# Reshaping a nanobody's interface with SecB

A glutamate on a short helical stretch of the target offers a binder a negative charge, hydrogen-bond acceptors and a carbon stalk to lean against. Around it lie more acidic residues and loops rich in aromatic rings. The target is the preprotein translocase subunit SecB from Eubacteriales, and the binder is a nanobody (VHH). All structures and binding effects described here are computed, not measured.

Target sequence: MNRSKFQFSNPELEKIEFLVNQNFDEEKYDGIAMQSNIEVQILEGNEALVKLTLSIGNSTDSQPFDICVKMGANFTWDESVKIERAKQLLNINAPAVLLSYIRPIVSSMTNSSKYPTLNIPFIDFTKKES

Starting nanobody: EVQLVESGGGLVQPGGSLRLSCAASGFQLGWYNMHWVRQAPGKGLEWIGRITLRGRTTYAPSLKSLVTISRDNSKNTLYLQMNSLRAEDTATYYCVRGPGRNLRSGKDHWGQGTTVTVSS

Predicted starting complex, target first:
């Protein structure tokens, strides 16, 4: 097995919130609202702190609940990795890794509700939200 | 990427029963309101019923005693059970993903349809 030149350590849950919307109106429902936010803090020594916040719901009666989960981890890369490539990895691969930790948390929370278990689809982190 | 494929149609005798299936891909079926709609030859669209994300079903009053909508979220499949079939039930049957009864808003996703013919 060949280890990647881009690694992570110490994934940490920073925030978990699950609020059921008692006023949910199924007639207004047109699918689950989902948004993400990525925070990248580059540190010395080819290291960065990356945090992914996943928000499900939009605090309206068109959504069955509001979920917020924030995960962070430290990411490191080999000296042979140029900074331009490292920034790409931090904005694409790092959030994908963090999402892998968020998925079972969301699955577990929704499985404990009266709603179907929510399976988060693949998220394309190559696209910027504007 | 969203696809809906109906199956299970065919020729059936009056008084018979038939179960239609709708295989969904590209989305988690249990997290959307799903509808069955039919169109008889030369007629407009007729809404049959829906199932909500909570699993609640609602049917057109004239069909309520004759049809049952169900789903199997583990198979990502929607079903329509039809009983006591009559010649007037001859139609193309579609499964539809959409928010409400306004199924022609341009935001709905439709399958190709499966044809049911009720004939002696």
């Amino acid at each position: 097995m060949n280890r990647s030149k881009f690694q992570f350590s110490n994934p940490e849950l920073e925030k978990i919130e699950f609020l059921v919307n008692q006023n949910f109106d199924e007639e207004k429902y047109d699918g689950i609202a989902m948004q993400s936010n990525i925070e990248v803090q580059i540190l010395e020594g080819n290291e960065a702190l990356v945090k992914l916040t996943l928000s499900i719901g939009n605090s309206t009666d068109s959504q069955p609940f509001d979920i917020c989960v924030k995960m962070g981890a430290n990411f490191t890369w080999d000296e042979s990795v140029k900074i331009e490539r490292a920034k790409q990895l931090l904005n694409i691969n790092a959030p994908a890794v963090l999402l892998s930790y968020i998925r079972p948390i969301v699955s577990s929370m929704t499985n404990s509700s009266k709603y179907p278990t929510l399976n988060i689809p693949f998220i394309d982190f190559t696209k910027k939200e504007s | 990427e969203v696809q809906l494929v109906e199956s299970g149609g065919g020729l059936v005798q009056p008084g018979g029963s038939l179960r239609l299936s709708c295989a969904a891909s590209g989305f988690q079926l249990g997290w959307y309101n799903m509808h069955w709609v039919r169109q008889a030859p030369g007629k407009g669209l007729e809404w049959i019923g829906r199932i909500t994300l909570r699993g609640r079903t609602t049917y057109a009053p004239s069909l309520k005693s004759l049809v049952t909508i169900s789903r199997d979220n583990s198979k990502n499949t929607l079903y329509l059970q039809m009983n006591s079939l009559r010649a007037e039930d001859t139609a193309t049957y579609y499964c539809v993903r959409g928010p409400g009864r306004n199924l022609r808003s341009g935001k709905d996703h439709w399958g190709q349809g499966t044809t049911v013919t009720v004939s002696s």

Numbering runs sequentially along each chain and follows no antibody scheme. Each variant is built from and compared with the template, the best design so far.

## CDR1 and CDR2 against the helix and loops

T52I replaces a CDR2 threonine that touches and hydrogen-bonds to that glutamate, the target's E26. Predicted binding is about the same, so the template stays. Isoleucine keeps the contact without the hydrogen bond, suggesting that the bond contributes little.

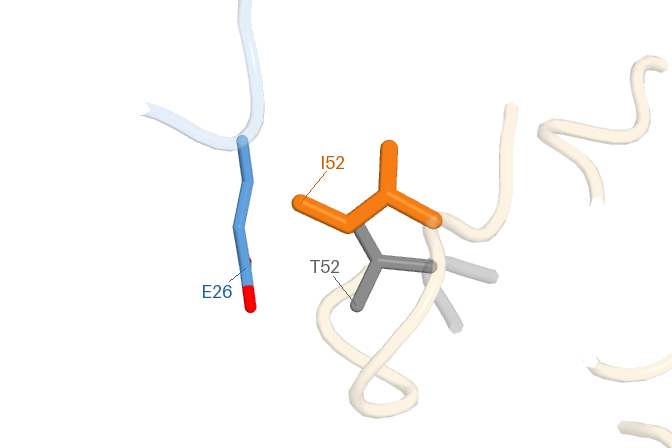
T52I beside target E26, with the old side chain in gray, the new one in orange and the target residue in blue. These views use one predicted model apiece and draw its polar contacts as dashes; only those that persist from model to model count as bonds in the text.

W31L alters a CDR1 tryptophan that lies against the target's P64, F65, Y115, P116 and L118. It also hydrogen-bonds to the backbone of P116 and T117 and, through its own backbone, to Y29. The variant is predicted to bind about equally well and is not kept. Leucine retains the Y29 bond and contact with P116 and L118, so a smaller hydrophobic group may suffice.

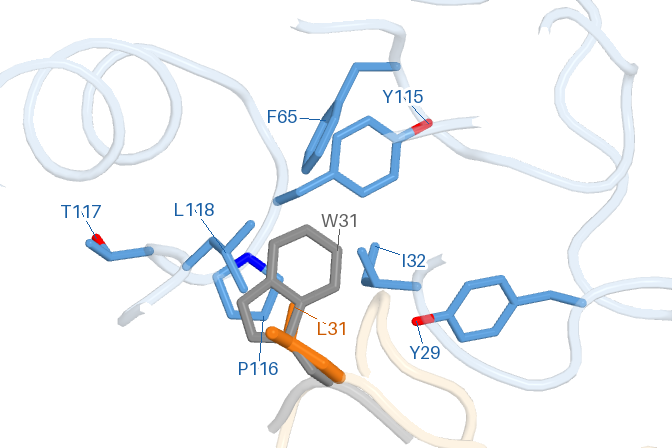
W31L among target Y29, F65, Y115, P116 and L118.

R56S shortens a CDR2 arginine that only grazes target E26. Predicted binding holds level, and the template is unchanged. Serine has no lasting target contact, but there was probably little to lose.

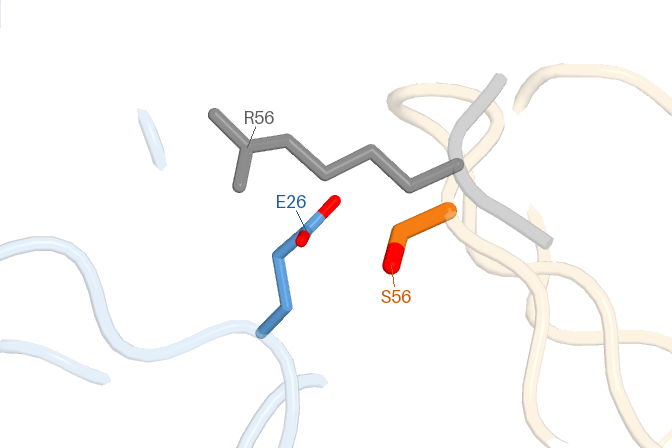
R56S near target E26.

T52R puts a positive charge in place of the threonine bonded to target E26. No real change in binding is predicted, and the variant is set aside. Arginine forms a salt bridge with target E27, perhaps just offsetting the lost E26 contacts.

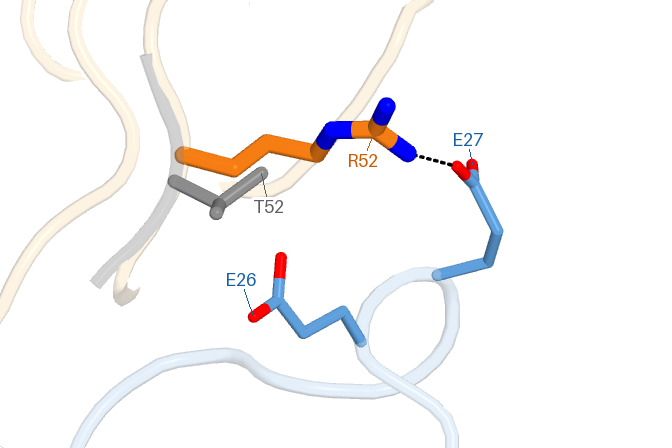
T52R with target E26 and E27.

W31N exchanges the tryptophan on the target's hydrophobic patch, around P116 and L118, for a small amide. This is predicted to impair binding and is dropped. The variant cannot be placed reliably on the target, but the contrast with leucine suggests that this position needs nonpolar surface.

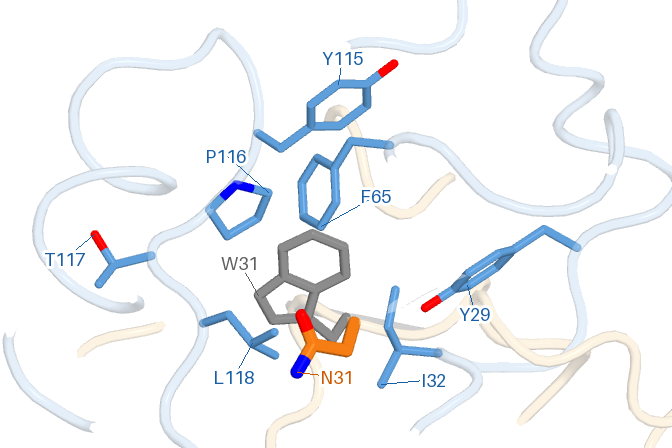
W31N laid onto the template's pose, near target F65, P116 and L118.

## CDR3 and its neighbors along the acidic stretch

N33V, T52R and P99Y come together. In the template, N33 of CDR1 hydrogen-bonds to the backbone of target E26, T52 bonds to the same glutamate, and P99 of CDR3 rests on target D30. Predicted binding is essentially unchanged, and none is kept.

V33 makes no stable contact, R52 pairs with target E26, and Y99 still meets D30. The binder's G100 gains a backbone bond to target Y29, while its R101 replaces R50 as the partner of target E27. Gains and losses may cancel.

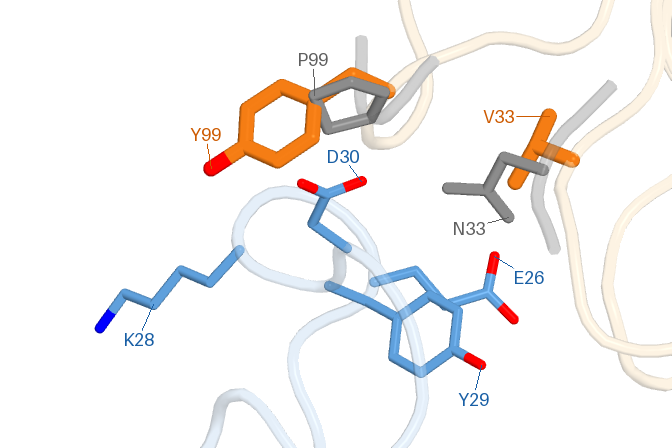
P99Y and N33V with target E26, K28, Y29 and D30.

G100Y adds a ring at a CDR3 glycine that has no lasting contact with the target. The variant is predicted to bind better and becomes the template. Y100 lies against target E26 and E27, and the added packing plausibly explains the gain, since even charged side chains offer carbon surface. Meanwhile, the binder's R101 takes over the E27 salt bridge from R50, and its P99 eases away from target D30.

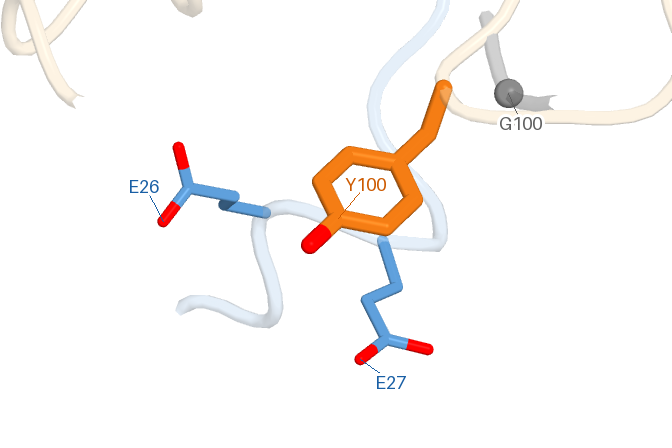
G100Y beside target E26 and E27.

W31P, R54H and Y100W span all three CDRs. W31 covers the hydrophobic patch, and Y100 covers target E26 and E27. In this template, R54 of CDR2 touches and hydrogen-bonds to target Y115, close to the like charge of K114. The result is a large predicted loss, and the set is discarded. No dependable pose emerges. Proline may distort CDR1 while removing its packing, but its effect cannot be separated from the others.

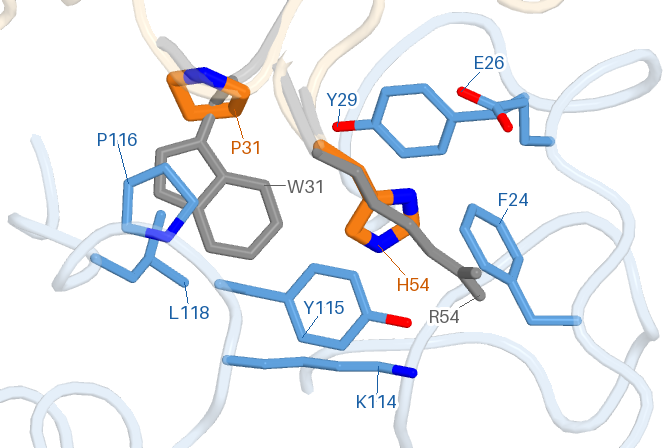
W31P and R54H laid onto the template's pose, near target Y29, K114, Y115 and P116.

T52D, R54Y and Y100I change the residues that meet target E26, Y115 and the E26–E27 pair, respectively. This variant is predicted to bind far worse, so the template stands. Its placement is too uncertain to read contacts from. Aspartate might repel target E26, though either of the other substitutions could matter as much.

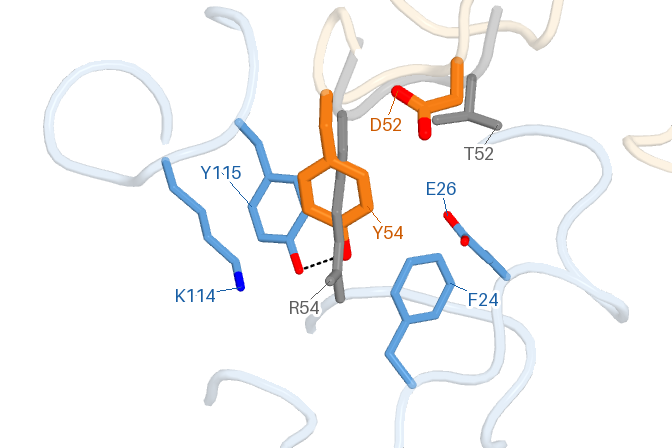
R54Y and T52D with target F24, E26, K114 and Y115.

Y100T alone swaps the ring lying on target E26 and E27 for a short polar side chain. It brings a predicted loss and is not adopted. Threonine scarcely reaches either glutamate. The binder's R50 and R54 regain salt bridges to E27 and E26, which apparently do not make up for the ring.

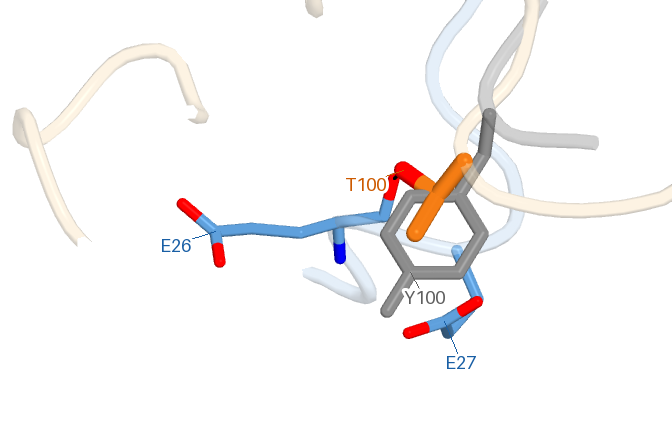
Y100T beside target E26 and E27.

P99Y, now on its own, replaces a proline that only brushes target D30. It is predicted to impair binding greatly, and proline stays. Y99 finds no steady partner, and the contacts do not explain so large an effect. This substitution was tolerated in an earlier combination with glycine at position 100, so its cost may depend on the surrounding residues.

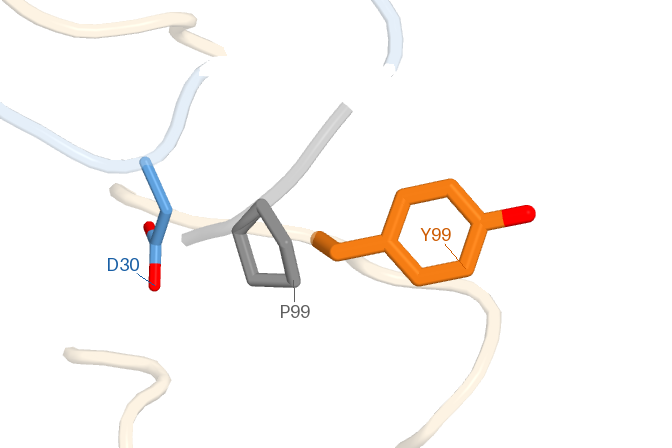
P99Y near target D30.

## Across the hydrophobic patch and its acidic rim

W31L, Y32F and R54W alter the tryptophan on the patch, a CDR1 tyrosine touching target G31, and the arginine against target Y115. A large loss is predicted, and all three are dropped. The model gives no trustworthy pose. W31L alone was neutral in the starting design, which points tentatively to the other substitutions or to the combination.

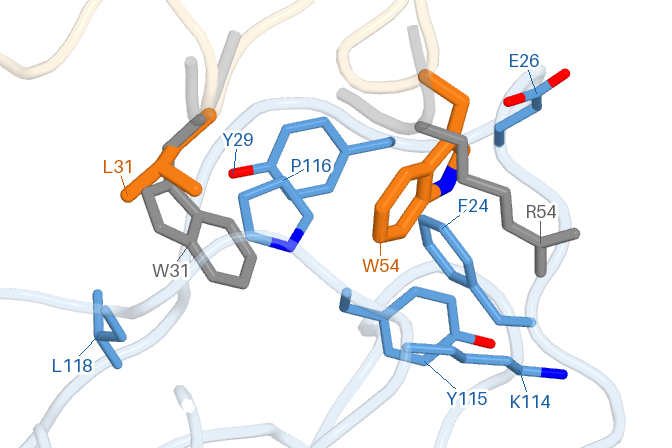
W31L and R54W among target F24, Y29, Y115, P116 and L118.

N33Y, R56T and K107R also arrive together. In the current template, N33 hydrogen-bonds to the backbone of target Y29, R56 forms a salt bridge with target E26, and K107 of CDR3 has no stable contact. The set is predicted to improve binding, and all three enter the template.

Y33 hydrogen-bonds to target E26 and lies against both E26 and Y29, while R107 pairs with target D30. The binder's W31 also reaches target I32, although T56 and T52 give up their bonds to E26. New aromatic packing and charge pairing may both help, but no variant isolates either.

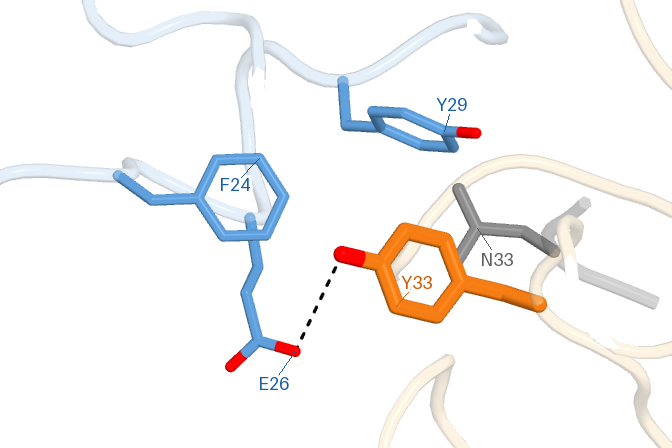
N33Y with target F24, E26 and Y29.

G30F, T52Y and L53F introduce rings into CDR1 and CDR2. G30 and T52 only skim target P116 and E26, respectively, while L53 nestles against target F24, Y29 and Y115. The variant is predicted to bind much worse and is left behind.

Each new ring finds target surface: F30 meets P116, Y52 meets E26 and Y29, and F53 adds P116. However, the binder's W31 loses its bond to the P116 backbone, Y33 its packing on Y29, and R54 its packing on Y115. The added bulk may displace more useful contacts.

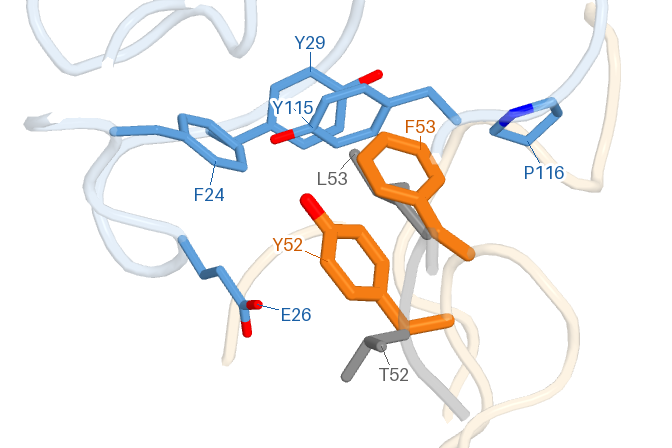
L53F and T52Y among target F24, E26, Y29, Y115 and P116.

Y100N puts an amide in place of the ring covering target E26 and E27. Binding is predicted to be worse, so tyrosine remains. Asparagine hydrogen-bonds to E27 but loses the packing. As with glycine and threonine, a small residue seems unable to supply enough surface here.

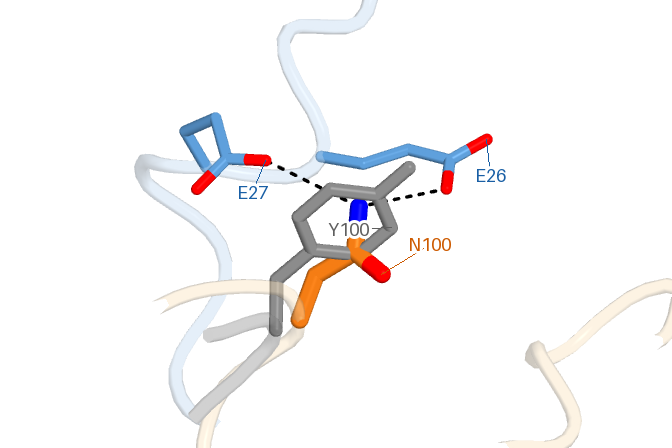
Y100N beside target E26 and E27.

W31Y changes the tryptophan that now touches target I32, P64, F65, Y115, P116 and L118. It yields a predicted gain and becomes the template. Tyrosine keeps contact with I32, F65, P116 and L118, along with the hydrogen bonds to Y29 and the P116 backbone. The T117 bond disappears, and the binder's L53 leaves target F24. The smaller ring may fit more comfortably, though the contacts alone do not explain the gain.

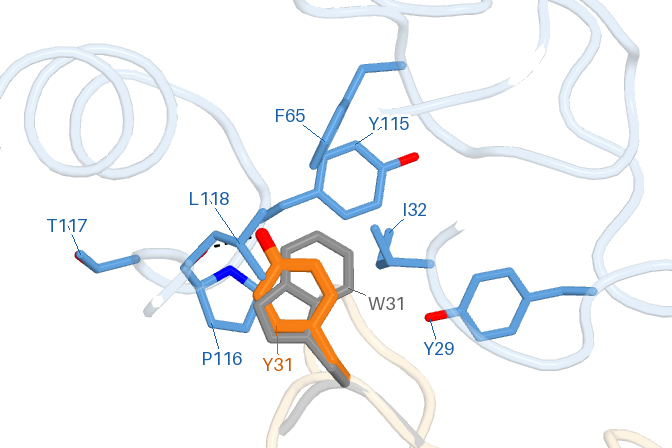
W31Y among target Y29, I32, F65, P116 and L118.

## The whole interface

The best design carries W31Y, N33Y, R56T, G100Y and K107R. It is predicted to bind far better than the starting nanobody, and its interface is modelled with confidence.

Final nanobody: EVQLVESGGGLVQPGGSLRLSCAASGFQLGYYYMHWVRQAPGKGLEWIGRITLRGTTTYAPSLKSLVTISRDNSKNTLYLQMNSLRAEDTATYYCVRGPYRNLRSGRDHWGQGTTVTVSS

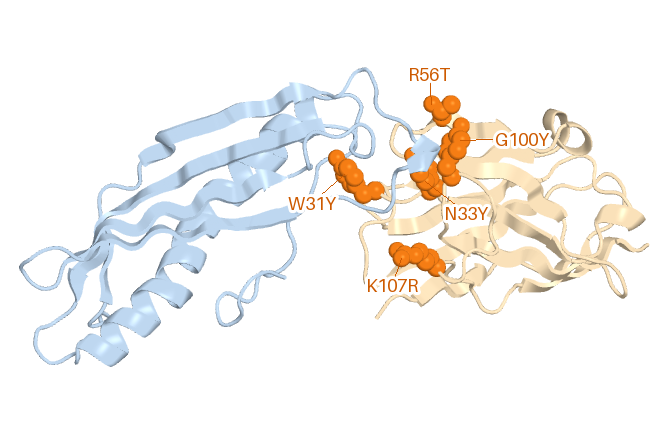
The final complex, with the target in pale blue, the binder in pale orange and the side chains that differ from the start as orange spheres.

On the target's hydrophobic patch, the predictions favor a largely nonpolar side chain at binder position 31, with tyrosine the best of those tried. Nearby, the binder's Q28 hydrogen-bonds to the backbone of target T117 and N119, and its L53 and R54 rest against target Y115.

Along the acidic stretch, they favor rings backed by positive charge. Tyrosine at binder position 100 covers target E26 and E27, and the binder's R101 pairs with E27. Tyrosine at 33 and arginine at 107, supported only as a set with R56T, engage target E26, Y29 and D30. An added salt bridge is not enough in itself, as arginine at 52 suggests.

The predictions disfavor small polar residues at binder positions 31 and 100, tyrosine at 99 beside Y100, and rings added together at 30, 52 and 53. Replacing R54 also calls for caution: every variant that does so shows a large predicted loss, although each carries other substitutions too.